The target is probable endopeptidase p60 from Blautia.

Target sequence: MTAQGLYDICTPVSQSEAQPGDLIFFTGTYDAGVPVTHIGIYVGNGQMIHCGHPVQYTSINSPYWQSHFYGFGRW

Starting binder: MEEAMVKFLHALGGEDDELVREAAKNMLENFEKLGLDPKKAMYDILMAMMEDLSPEEREEQLKKHEEAFQ

Here is the predicted structure of the unmutated complex.
């Protein structure tokens, strides 16, 4: 399944309602030809787990991730 | 099943702490509401998260997670 595919099946969730376990979606992180290009797992407190190979909590509030923010989804 | 979700998040390098466990609990509850197989759902999320990795990096991560999902 692709990041765009998961976005299409999730129920949209606002930033104020996002909870740990929700998915977070991003656009334009690489040249993919579709809106959703990256996905993470939101873990609360402005942090996500993403990109399973280089592992870390990453702040979703950084300028980079905010500029690419597409939405939250709840599967 | 909650332990399998925690192992999944740990294999992604998340720390096994309250944040990881809360996320795992919420995801599992949602999967159960939808009647989804949690192992299948976790695999689908993993594949989506690896979309922008190189083929070599993708195979390495799949090997780690296949062992967890046997």

All structures and binding effects described here are computed predictions, not experimental measurements.

## Candidate 1

In the starting binder, the initial baseline, helix 3 residue A48 touches target T2 and L6 and shares a backbone hydrogen bond with target M1. Binder E57 (helix 4) has no lasting contact. What do A48Y and E57L do?

Prediction: Computed affinity is about the same, so neither mutation is kept. Y48 lies against target M1, T2 and L6 without the hydrogen bond, perhaps trading it for packing.

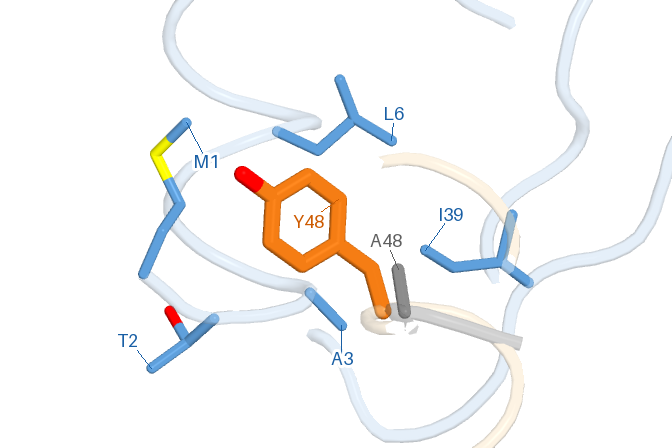
A48Y beside target M1, T2 and L6, with the old side chain gray, the new one orange and target residues blue. Throughout, dashed lines are the polar contacts of just the one model drawn; some don't hold up in repeat predictions, and the text doesn't count them.

## Candidate 2

Binder L12 (helix 1) touches target I49, while binder Q61 (helix 4) has no regular partner. How do L12D and Q61L fare?

Prediction: Modelled binding holds level, and the baseline stays. D12 only grazes target V55, Q56 and Y57, while L61 meets target C51 and V55. One hydrophobic contact may replace another.

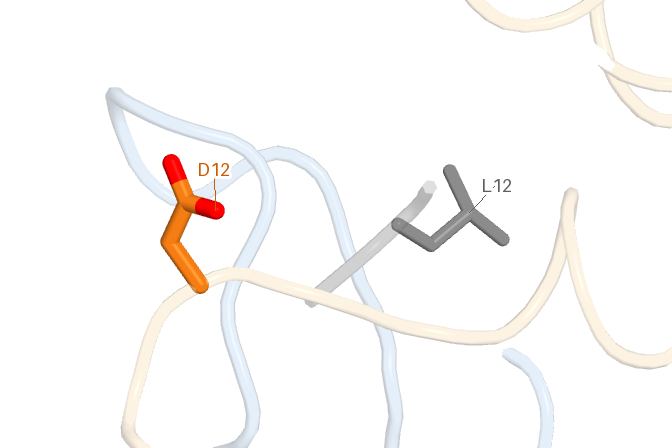
L12D, with the old binder overlaid on the new pose and no target residue near enough to draw.

## Candidate 3

Binder I45 (helix 3) contacts target I41 and W75, and binder loop residue D52 contacts target Y30. What follows from I45V and D52Y?

Prediction: Expected affinity hardly moves, and both are dropped. V45 keeps both partners, suggesting a smaller hydrophobic residue suffices. Y52 additionally reaches target H38 and C51, without evident benefit.

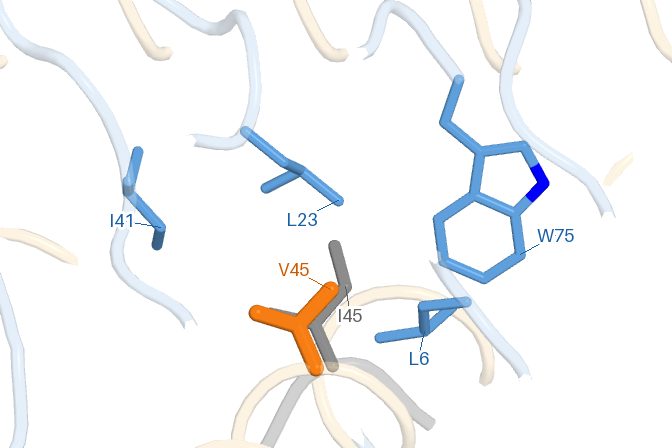
I45V among target L6, L23, I41 and W75.

## Candidate 4

Binder A23 (helix 2) rests on target P20, and binder E57 lacks a stable contact. What about A23K with E57D?

Prediction: Predicted binding is weaker, so the baseline stands. K23 meets target V43 instead, binder E22 also loses target P20, and D57 skims target H53. Lysine may be too long here, though its effect is not isolated.

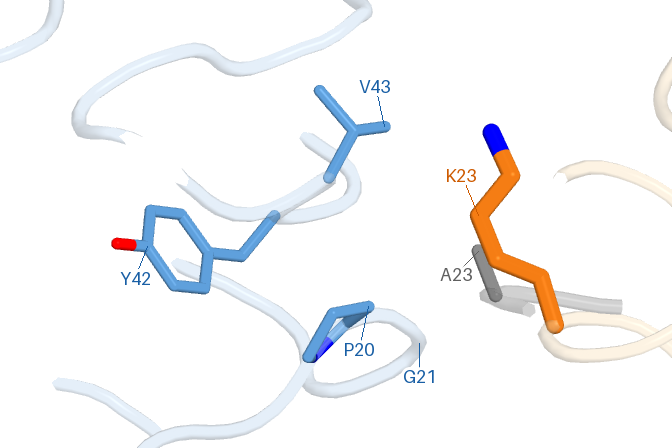
A23K near target P20, G21, Y42 and V43.

## Candidate 5

Binder loop residue G13 brushes target V55, and binder Q61 has no lasting contact. Do G13Y and Q61T change anything?

Prediction: Computed affinity is essentially unchanged, and neither is retained. Y13 covers target I49 and V55, and T61 grazes the latter. Extra packing here apparently adds little.

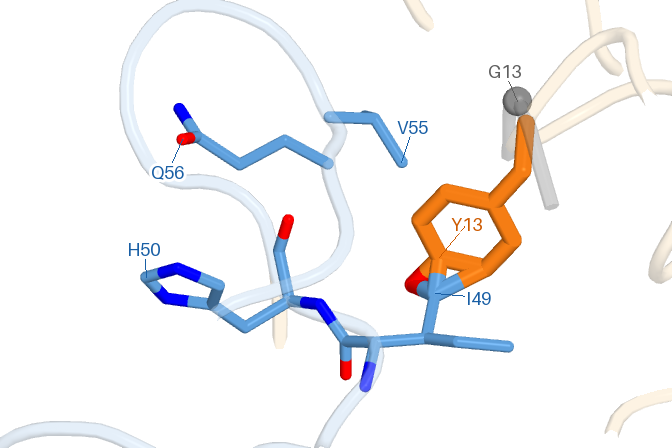
G13Y beside target I49, H50, V55 and Q56.

## Candidate 6

In the binder loop after helix 3, D52 touches target Y30 and L53 touches target C51. What happens with D52N and L53P?

Prediction: Predicted affinity rises sharply, and this becomes the baseline. Neither new residue holds a steady contact, and binder E51 now hydrogen-bonds to target H38 instead of A3 and Y30. The contacts do not explain the gain; an altered loop shape might.

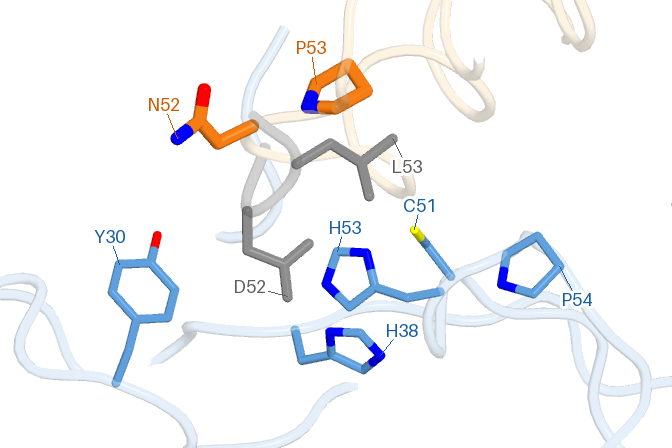
D52N and L53P with target Y30, H38 and C51.

## Candidate 7

Binder L9 (helix 1) meets target I49, and binder I45 sits against target L23, I41 and W75. How do L9M and I45K affect binding?

Prediction: Modelled binding is far weaker, and both are discarded. The binder cannot be placed reliably, so its contacts are unknown. Burying lysine's charge among hydrophobic residues is the likely cause, although L9M may contribute.

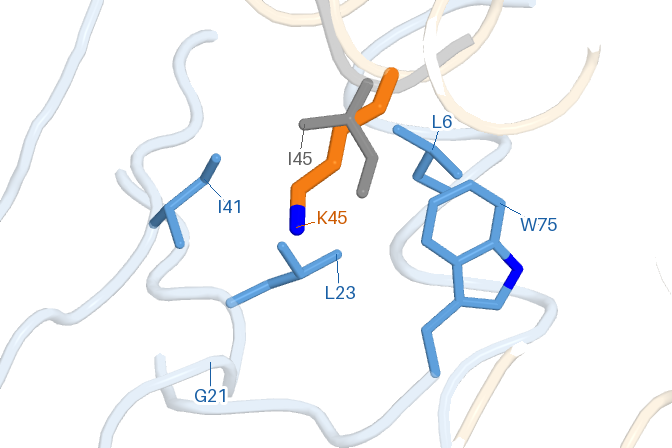
I45K with target L6, L23, I41 and W75.

## Candidate 8

Binder E22 (helix 2) touches target P20, and binder loop residue E51 hydrogen-bonds to target H38. What do E22D and E51M bring?

Prediction: Expected affinity falls steeply, leaving the baseline in place. D22 still touches target P20, but M51 merely brushes target Y30. Methionine cannot reproduce glutamate's hydrogen bonding, which may account for part of the loss.

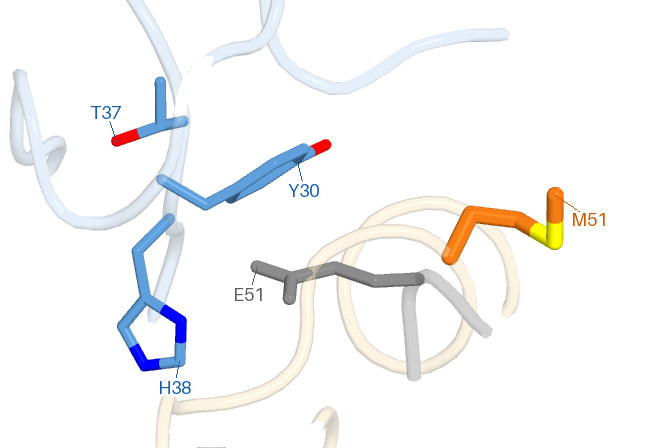
E51M near target Y30, T37 and H38.

## Candidate 9

With binder L9 on target I49 and binder E22 on target P20, what results from L9F and E22K?

Prediction: The pair gives weaker predicted binding and is dropped. F9 adds target I41 and K22 keeps its partner, but binder N30 loses target R74. The bulkier ring may nudge the binder out of position.

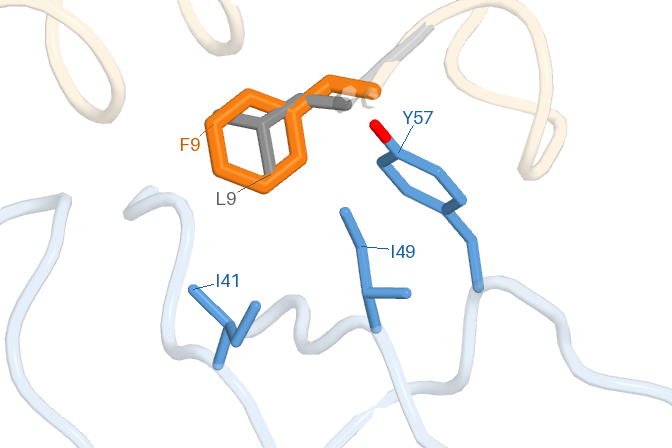
L9F beside target I41, I49 and Y57.

## Candidate 10

Binder loop residue D16 grazes target Y57, and binder L9 contacts target I49. How does L9F fare alongside D16E?

Prediction: Computed binding is much weaker, and the baseline holds. E16 has no stable partner, F9 again adds target I41, and binder N30 again loses target R74. Crowding is plausible, but the contacts do not explain the larger drop.

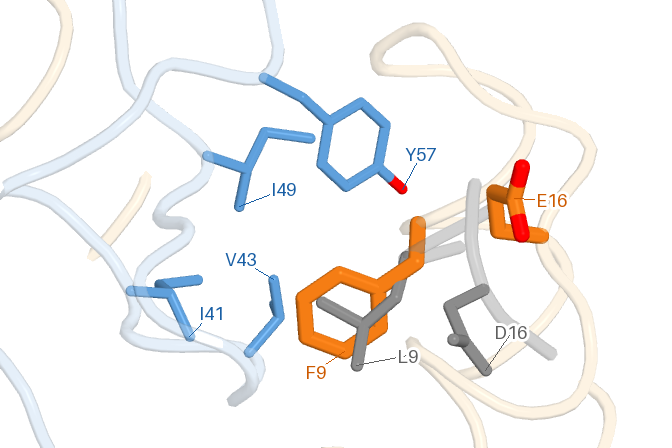
L9F and D16E with target I41, V43, I49 and Y57.

## Candidate 11

Binder M27 (helix 2) lies against target G21 and I41, and binder D44 (helix 3) against target M1. What is the effect of M27R and D44N?

Prediction: Modelled affinity falls, so neither is kept. N44 retains its partner. R27 hydrogen-bonds to the backbone of target G21 and W75 but leaves I41, suggesting that polar bonds do not repay the lost hydrophobic packing.

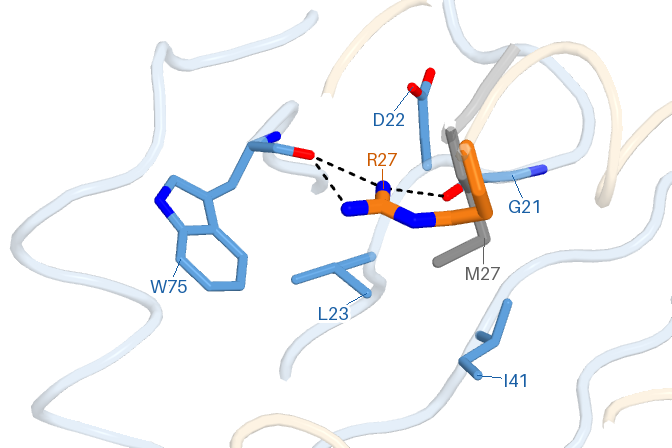
M27R among target G21, I41 and W75.

## Candidate 12

Binder loop residue P53 has no steady partner, while binder E57 skims target C51, H53, P54 and V55. Where do P53A and E57Q lead?

Prediction: Predicted binding is stronger, and both join the baseline. A53 has no lasting contact, and Q57 only brushes target H53. Elsewhere, binder D44 gains target W75, binder I45 gains target L6, and binder A48 recovers its backbone bond to target M1. The pair may help indirectly by letting helix 3 settle.

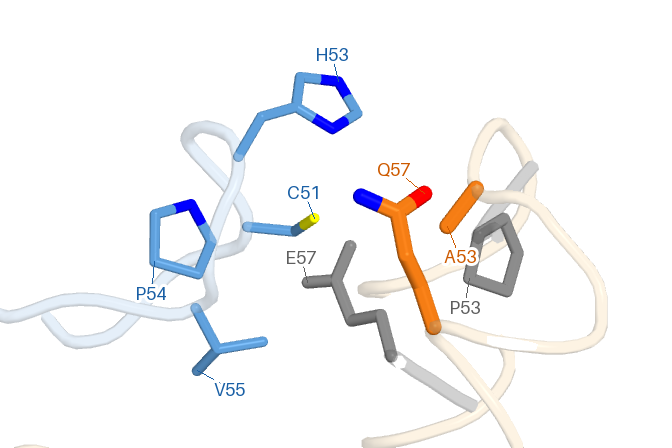
P53A and E57Q near target C51, H53, P54 and V55.

## Candidate 13

Binder L19 (helix 2) lightly touches the target around V43 and N45, and binder loop residue L36 rests on target W75. What do L19Y and L36D do?

Prediction: Expected binding is weaker, and the baseline remains. Y19 lies against target V43 and hydrogen-bonds to target N45, while D36 hydrogen-bonds to target W75. Losing leucine's nonpolar cover over that ring may outweigh both bonds.

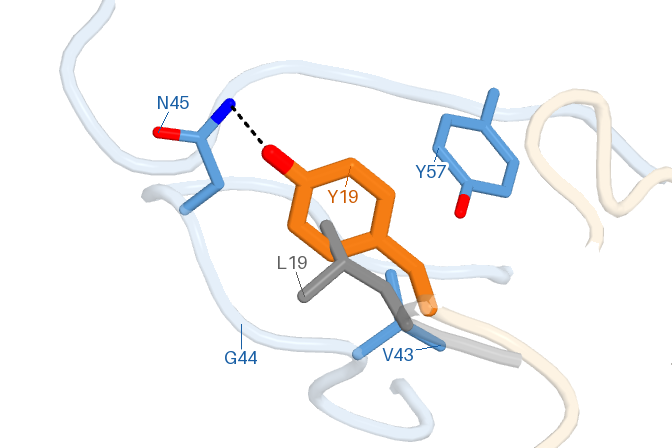
L19Y beside target V43, G44, N45 and Y57.

## Candidate 14

Binder M47 (helix 3) just reaches target M1, and binder L9 touches target I49. What comes of L9F with M47F?

Prediction: Computed affinity falls markedly, and both are set aside. F47 stays marginal, and F9 adds target I41. Binder N30, M49 and M50 lose target R74, C51 and V55, respectively, again consistent with crowding by F9.

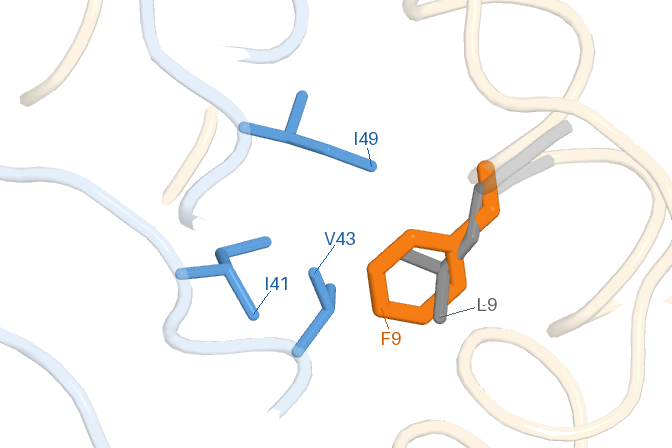
L9F with target I41, V43 and I49.

## Candidate 15

Binder L19 grazes the target near V43 and N45, and binder N52 now touches target Y30. How do L19E and N52D compare?

Prediction: Far weaker binding is predicted, so neither carries forward. E19 hydrogen-bonds to target N45 and D52 keeps its partner, but binder E15 and M50 lose target Y57 and V55, respectively. The added negative charges may be costly to shield from water.

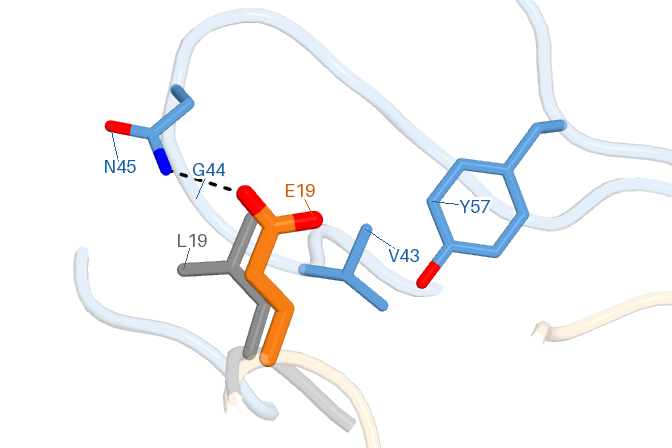
L19E near target V43, G44, N45 and Y57.

## Candidate 16

In binder helix 3, A41 touches target W75, while A48 touches target T2 and L6 and hydrogen-bonds to target M1. What happens with A41T and A48P?

Prediction: Modelled affinity falls a long way, and the baseline stays. Both positions keep their partners, but proline lacks the backbone bond, and binder F31 loses target W75. Because candidate 1 tolerates losing that bond, helix distortion by proline or crowding by threonine seems the likelier cause.

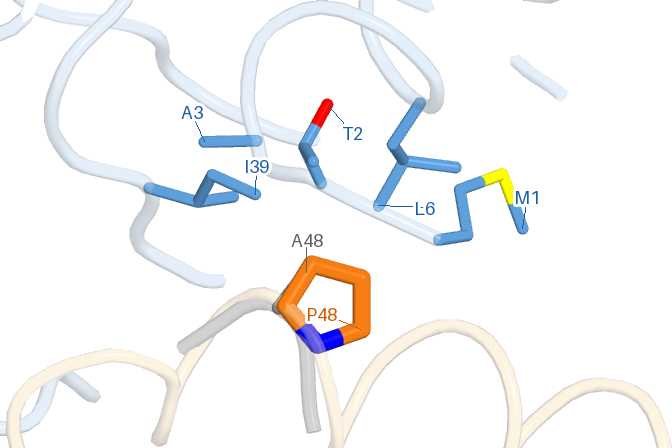
A48P beside target M1, T2 and L6.

## The resulting design

Candidate 12 is the best overall, with far stronger predicted binding than the start. Its net mutations are D52N, L53A and E57Q.

Final binder: MEEAMVKFLHALGGEDDELVREAAKNMLENFEKLGLDPKKAMYDILMAMMENASPEQREEQLKKHEEAFQ

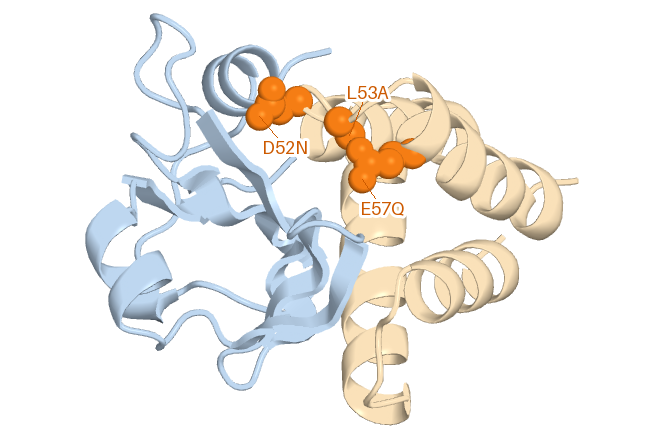
The final complex, with the target pale blue, the binder pale orange and side chains differing from the start as orange spheres.

The predictions favor a largely hydrophobic interface. Binder L9, L12, M27, I45 and M49 cover the target strands around I41 and I49, while binder F31, L34, L36 and A41 surround target W75. Alanine suits binder position 23, against target P20, and position 48, against the target's N terminus. Polar side chains complete the interface, with binder N26 hydrogen-bonding to target P20, and binder E51 to target A3 and Y30.

Since the mutations come in pairs, individual preferences remain inferences. The predicted gains arise in and just beyond the loop after helix 3, favoring asparagine at binder position 52, alanine at 53 and glutamine at 57. The predictions argue against charge at binder positions 19, 23, 27, 36 and 45, phenylalanine at 9, proline at 48, and a nonpolar replacement for glutamate at 51.